The target was the uncharacterized globin-like protein aq_211 from Aquifex aeolicus: MLSEETIRVIKSTVPLLKEHGTEITARMYELLFSKYPKTKELFAGASEEQPKKLANAIIAYATYIDRLEELDNAISTIARSHVRRNVKPEHYPLVKECLLQAIEEVLNPGEEVLKAWEEAYDFLAKTLITLEKKLYSQP

The starting design was a 90-residue minibinder: MDIKEDYYNNLVKFTDDEEIKEKIAYIIKNEDIDTPEGIEALLDYAYNNLDLSDEQVEFIYLFFYMVSEDPEVNKAIERVFKEYKKKRKQ

Modelled complex:
Amino acid sequence: MLSEETIRVIKSTVPLLKEHGTEITARMYELLFSKYPKTKELFAGASEEQPKKLANAIIAYATYIDRLEELDNAISTIARSHVRRNVKPEHYPLVKECLLQAIEEVLNPGEEVLKAWEEAYDFLAKTLITLEKKLYSQP
Amino acid sequence: MDIKEDYYNNLVKFTDDEEIKEKIAYIIKNEDIDTPEGIEALLDYAYNNLDLSDEQVEFIYLFFYMVSEDPEVNKAIERVFKEYKKKRKQ
């Protein structure tokens, strides 16, 4: 479970995410595809709206970080989408690196905020990896 | 799991009214919600008939935009949300 301190810090970033979220995710994808070109395969057919889609997901996660049960259906839907796109556990650290770098570059928010987002990302990634392993094991 | 089932579940959790739930199910079954027109019909009904807080209105937008894979449907989702938010502030 995420600590109360991490939850408070994540929620405090919501206004900045609403203002700069697409800029952060566009930069994240730029970093991801430059550093890890094979990850482009995961987004075959994705539209130019992909950065905005991810920004909206990040905003939702940050907004509901203290009541994550409200997102259960959305998280399940995301996990099913990831399985359809062949997302694997090894992709999560790559996205983590690029997302945290994009947050740092765009917001320059300081180490407390970056650490909180690292913890929040790790928590969500563990949840998604668990769900996706179950889905991959189903006929 | 069928995406239509996900749409249903993410709307009906905001109401206990069985008549509203039945109408949501009817729209999902009878409209082509993979089109801009169909998704607009669904969301217009939901926004106008579910008793939603401002936060819940935003949740519905974020969820539907996040799970839709069609750019034209996404534009419709955003359009209906923005129109409803504007009306709601007035």
């Amino acid at each position: 479970m995420l600590s109360e301190e991490t939850i408070r810090v994540i929620k405090s970033t919501v206004p900045l995410l609403k203002e700069h979220g697409t800029e952060i995710t566009a930069r994240m994808y730029e970093l991801l595809f430059s550093k890890y070109p094979k990850t482009k395969e995961l987004f075959a057919g994705a539209s130019e709206e992909q950065p905005k889609k991810l920004a909206n997901a990040i905003i939702a996660y940050a907004t509901y970080i203290d009541r994550l049960e409200e997102l259960d259906n959305a998280i399940s839907t995301i996990a099913r989408s990831h399985v359809r796109r062949n997302v694997k556990p090894e992709h999560y650290p790559l996205v983590k690196e690029c997302l945290l770098q994009a947050i740092e570059e765009v917001l320059n928010p300081g180490e407390e905020v970056l650490k909180a987002w690292e913890e929040a990302y790790d928590f969500l990634a563990k949840t998604l990896i668990t769900l996706e392993k179950k889905l991959y094991s189903q006929p | 799991m069928d995406i239509k089932e996900d749409y249903y579940n993410n709307l009906v959790k905001f109401t206990d009214d069985e008549e509203i739930k039945e109408k949501i199910a009817y729209i999902i079954k009878n409209e082509d919600i993979d089109t801009p027109e169909g998704i607009e019909a669904l969301l217009d009904y939901a926004y106008n008939n579910l008793d939603l807080s401002d936060e819940q209105v935003e949740f519905i937008y974020l969820f539907f935009y996040m799970v839709s894979e069609d750019p034209e449907v996404n534009k419709a989702i955003e359009r209906v949300f923005k129109e409803y938010k504007k009306k709601r502030k007035q």

The site was a mostly helical surface of the target, running from Ser47 to Arg85 and including Lys18. The binder faced it chiefly with helix 4, flanked by helices 1 and 5. All structures and binding effects here were computed rather than measured, and may be mistaken. Each design was compared with the best so far, called the parent sequence.

Mutating binder leucine 62 to histidine, in helix 4, weakened the modelled interaction. Leucine had rested against target Asn56 and Ala60. Histidine hydrogen-bonded to Asn56 and touched Ile59 but left Ala60, so a polar ring seemed a poor exchange for nonpolar contact. Leucine stayed.

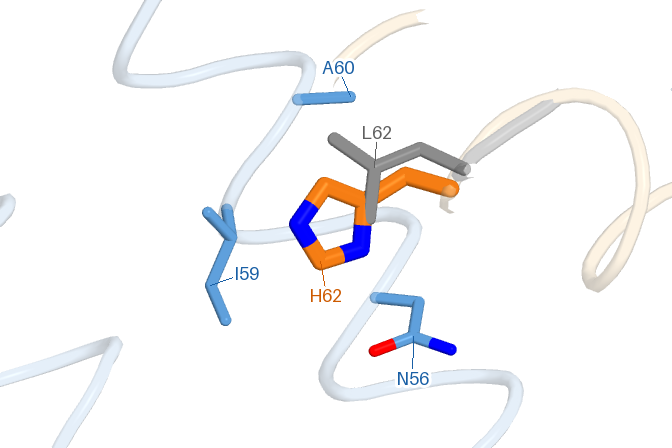
Leucine 62 to histidine beside target Asn56, Ile59 and Ala60, with the old side chain gray, the new one orange and target residues blue. The close-ups each come from a single predicted structure, whose polar contacts are dashed; the text follows the consensus of the predictions, so the two can differ.

With aspartate 6 changed to threonine in helix 1, the binder outperformed the parent sequence in silico. Aspartate's hydrogen bond to target Thr77 and salt bridge to Arg80 were lost, and threonine only grazed Asn73. However, binder Met1 and Phe63 gained contact with Asn73, and binder Tyr65 made a backbone hydrogen bond with target Lys53, suggesting that the interface had settled differently. Thr6 was carried forward.

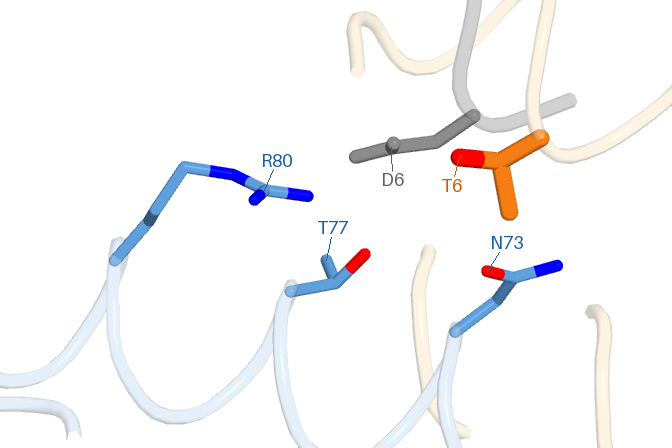
Aspartate 6 to threonine, with target Asn73, Thr77 and Arg80.

Methionine 66 to isoleucine, in helix 4, strengthened the modelled interaction and was kept. Both residues touched target Ala57 and Ile78 and made a backbone hydrogen bond with Lys53, but isoleucine traded Ala60 and Ala74 for Asn56. A stiffer, branched side chain may have suited this largely nonpolar patch better than a long, flexible one.

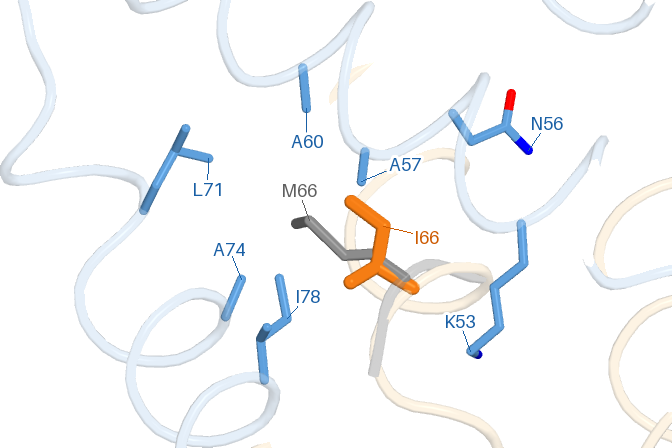
Methionine 66 to isoleucine among target Lys53, Asn56, Ala57, Ala60, Leu71, Ala74 and Ile78.

A design combining glutamate 58 to methionine with serine 68 to arginine scored below the parent sequence and was dropped. In helix 4, Met58 could not replace the salt bridge to target Lys18, while Arg68, in the following loop, kept serine's backbone hydrogen bond with target Lys53. The lost charge pair was a plausible cause, though neither mutation was tested alone.

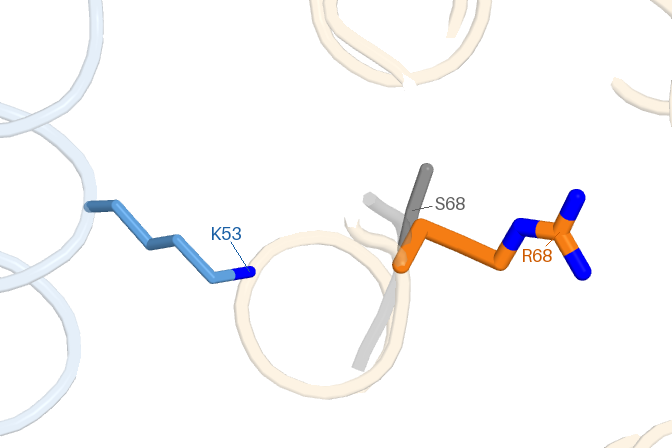
Serine 68 to arginine next to target Lys53.

Changing valine 12 to threonine left the modelled interaction about the same. Neither side chain at this helix 1 position made steady contact with the target, so the added hydroxyl had no evident partner there. Valine was retained.

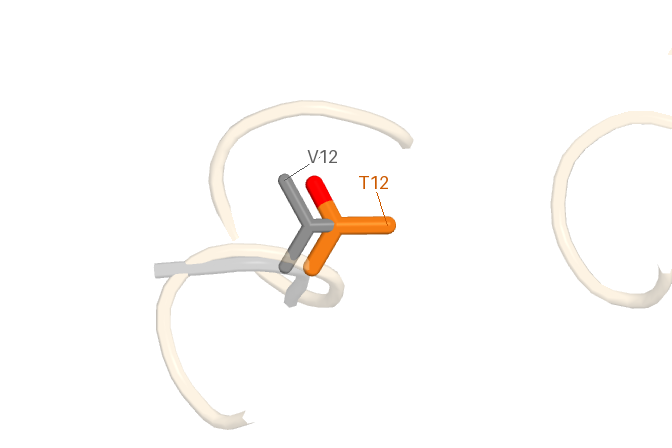
Valine 12 to threonine, with no target residue near enough to draw.

Lysine 13 to tyrosine, also in helix 1, underperformed by a wide margin in silico. Tyrosine lay against target Glu70 but could not reproduce lysine's salt bridge to it. Binder Tyr61 and Tyr65 also lost interactions with target Asn56, hinting that the charge pair helped position the wider interface. Lysine remained.

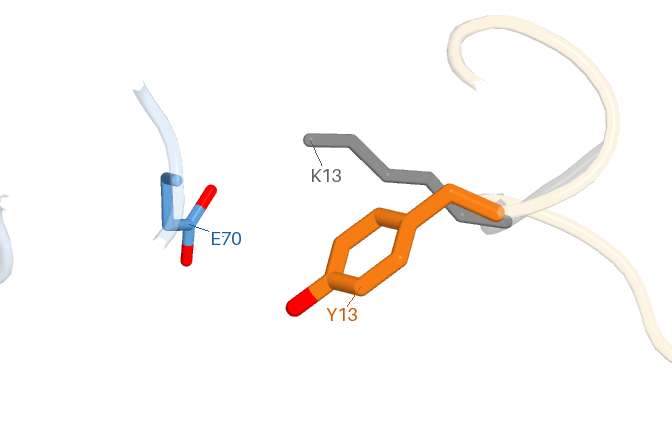
Lysine 13 to tyrosine beside target Glu70.

When proline 71 in helix 5 became glycine, the design scored above the parent sequence and replaced it. Proline had leaned on target Ser47, whereas glycine only brushed Ser47 and Glu49. Binder Lys75 gained contact with Glu49, but binder Tyr65 and Ile66 lost their backbone hydrogen bonds with target Lys53. Added flexibility may have helped, though these mixed changes did not clearly explain the gain.

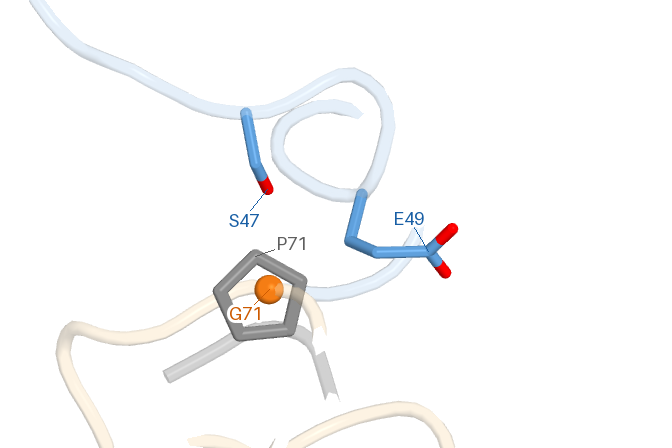
Proline 71 to glycine near target Ser47 and Glu49.

Serine 68 to tyrosine and asparagine 74 to glutamine together made the modelled interaction stronger, and both were carried forward. The loop residue Tyr68 gave up serine's backbone hydrogen bond and only skimmed target Lys53. In helix 5, asparagine's contact with target Glu49 gave way to faint contacts with Ser47, Glu49 and Lys53. These contacts did not account for the improvement, and neither mutation could be credited alone.

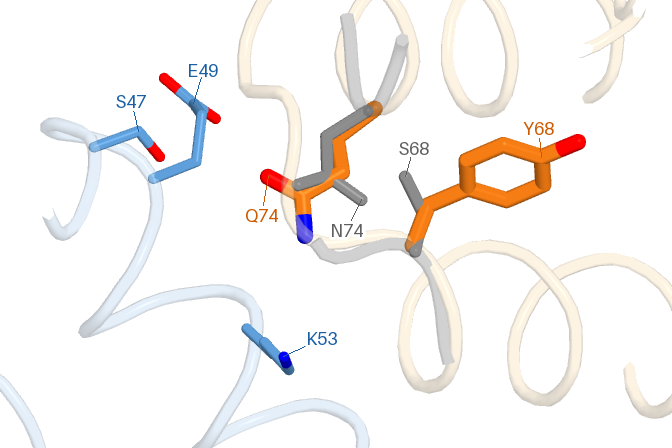
Serine 68 to tyrosine and asparagine 74 to glutamine, with target Ser47, Glu49 and Lys53.

The pairing of tyrosine 61 to tryptophan with isoleucine 66 to tyrosine scored far below the parent sequence and was discarded. Tyr61 had hydrogen-bonded to target Asn56, and Ile66 had fitted against Asn56, Ala57 and Ile78. The variant could not be placed reliably on the target, so its contacts were unknown. Two larger side chains may have crowded helix 4 away, though either could have been responsible.

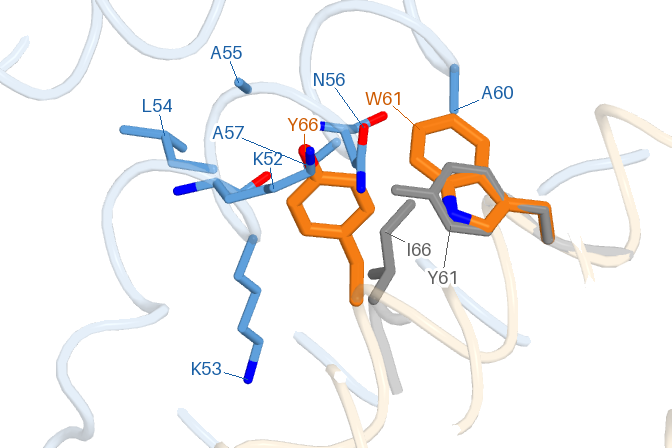
Tyrosine 61 to tryptophan and isoleucine 66 to tyrosine, overlaid on the earlier design's pose, with target Lys52, Lys53, Leu54, Ala55, Asn56, Ala57 and Ala60.

Replacing glutamine 74 with tryptophan gave a weaker modelled interaction. The ring made fuller contact than glutamine, reaching target Glu49, Gln50 and Lys53, and binder residues 66 and 68 regained backbone hydrogen bonds with Lys53. Yet binder Tyr65 lost its hydrogen bond to Glu49. Bulk on this polar edge may have displaced a more useful interaction, and glutamine stayed.

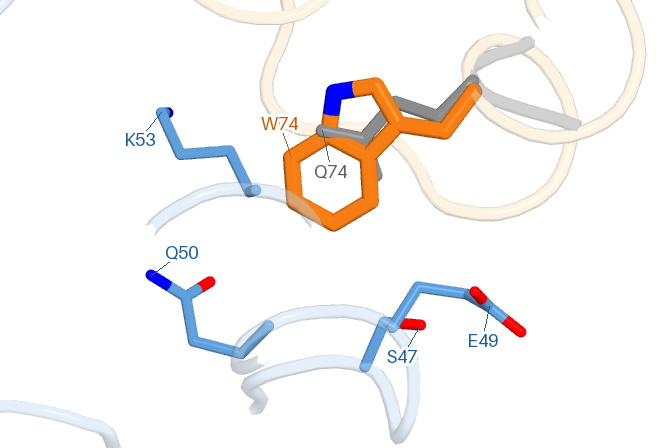
Glutamine 74 to tryptophan against target Ser47, Glu49, Gln50 and Lys53.

Lysine 13 to serine, combined with glutamate 58 to methionine, made the modelled interaction much weaker and was not kept. Ser13 no longer reached target Glu70, and Met58 made only glancing contact with target Lys18, so two salt bridges went at once. This agreed with the earlier losses at these positions without showing how much each mutation cost.

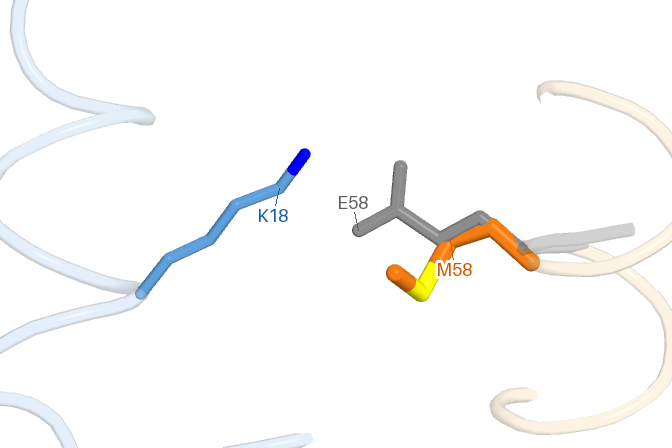
Glutamate 58 to methionine near target Lys18.

Phenylalanine 63 to tryptophan, in helix 4, underperformed the parent sequence in silico. Phenylalanine had covered target Asn73 and Ala74, while tryptophan held only Asn73. The larger ring probably could not sit as close to the small alanine, and it was not adopted.

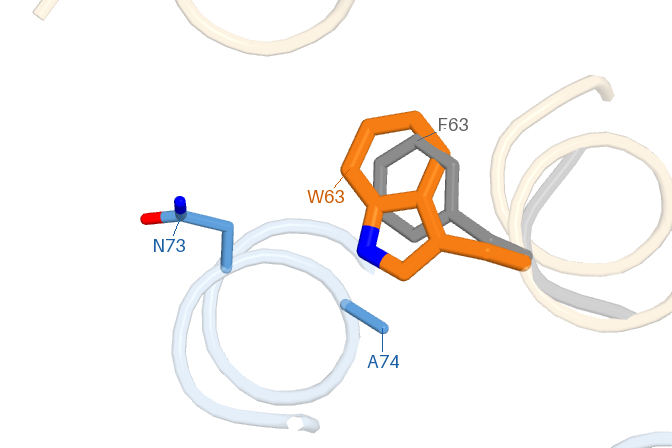
Phenylalanine 63 to tryptophan beside target Asn73 and Ala74.

One helical turn away, phenylalanine 59 to leucine scored below the parent sequence, which was retained. Both side chains met target Tyr64, but leucine lacked a ring to set against that aromatic residue. Binder Leu62 also lost touch with target Ile59. New hydrogen bonds from binder Glu55 to Tyr64 and binder Gln74 to Ser47 apparently did not compensate.

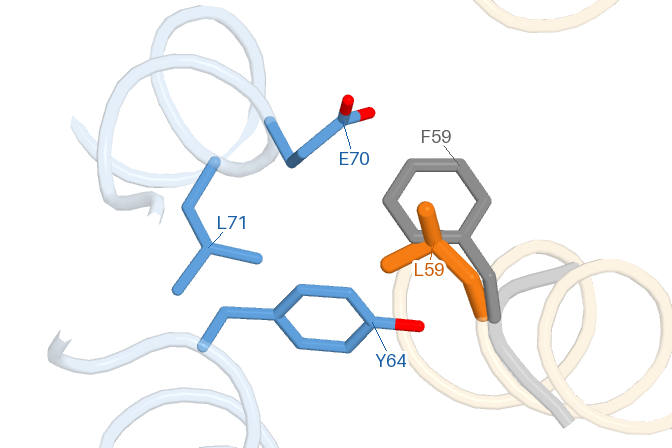
Phenylalanine 59 to leucine, with target Tyr64, Glu70 and Leu71.

The modelled interaction weakened when glutamate 69, in the loop after helix 4, became glycine. Glutamate had hydrogen-bonded to target Ser81 and formed salt bridges with Arg84 and Arg85. Glycine made only slight contact with Ser47 and Lys53, leaving that basic patch without its acidic partner. Glutamate was kept.

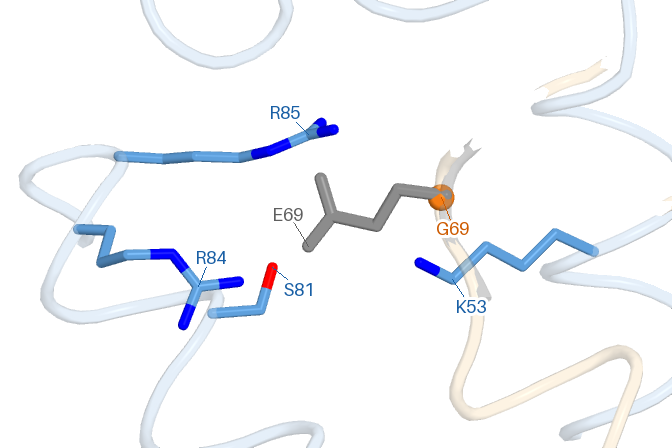
Glutamate 69 to glycine, with target Lys53, Ser81, Arg84 and Arg85.

A design with phenylalanine 63 changed to leucine underperformed in silico and was set aside. Leucine kept target Ala74 but lost Asn73, the reverse of tryptophan. Phenylalanine seemed to have the size and shape to span both.

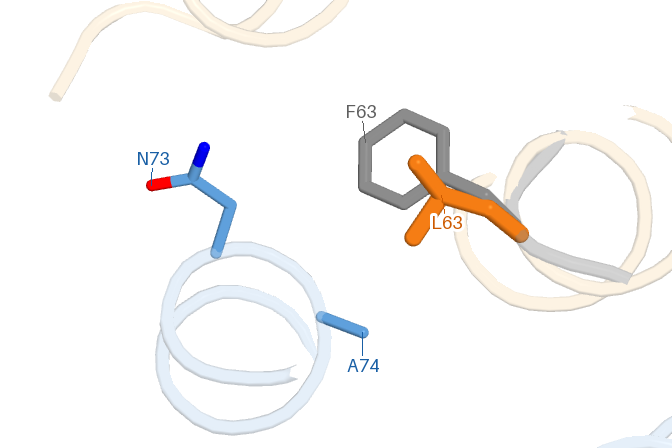
Phenylalanine 63 to leucine beside target Asn73 and Ala74.

Leucine 62 to threonine scored far below the parent sequence and was rejected. Leucine had nestled against target Asn56, Ile59 and Ala60, but the shorter, more polar threonine scarcely reached Asn56 and Ala60. Binder Tyr61 also lost close contact with Asn56. Together with the histidine result, this suggested a need for both reach and nonpolar character.

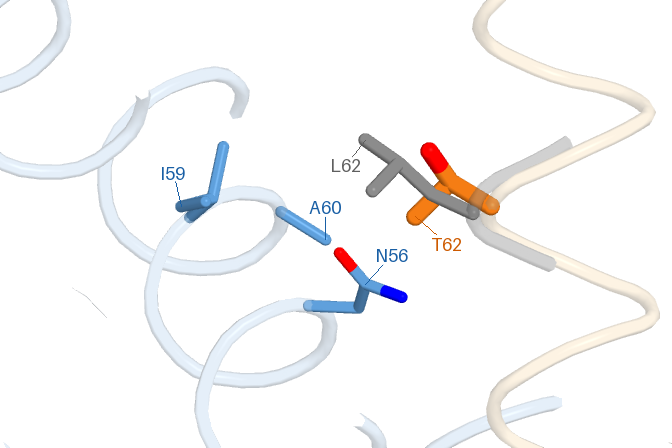
Leucine 62 to threonine beside target Asn56, Ile59 and Ala60.

The best design carried Thr6, Ile66, Tyr68, Gly71 and Gln74, and scored far above the start, with a confidently predicted interface: MDIKETYYNNLVKFTDDEEIKEKIAYIIKNEDIDTPEGIEALLDYAYNNLDLSDEQVEFIYLFFYIVYEDGEVQKAIERVFKEYKKKRKQ

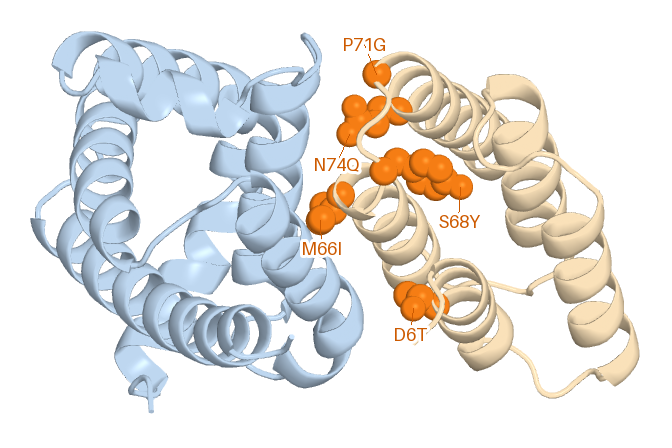
The final complex, with the target pale blue, the binder pale orange and side chains that differ from the start as orange spheres.

For this target, the predictions favored a closely fitted nonpolar face on binder helix 4: Phe59 against target Tyr64, Leu62 against Ile59 and Ala60, Phe63 across Asn73 and Ala74, and Ile66 against Ala57 and Ile78. Binder Tyr61 and Tyr65 added hydrogen bonds to target Asn56 and Glu49, though neither was mutated alone.

Around that face, they favored complementary charges: binder Lys13 for target Glu70, binder Glu69 for Arg84 and Arg85, and, less certainly, binder Glu58 for Lys18. Not every salt bridge helped, since uncharged threonine was preferred at binder position 6. Glycine at 71 and the Tyr68 and Gln74 pair were favored for less evident reasons. The predictions argued against polar replacements at 62, leucine at 59 or 63, tryptophan at 63 or 74, enlarging 61 and 66 together, and removing the charge at 13 or 69.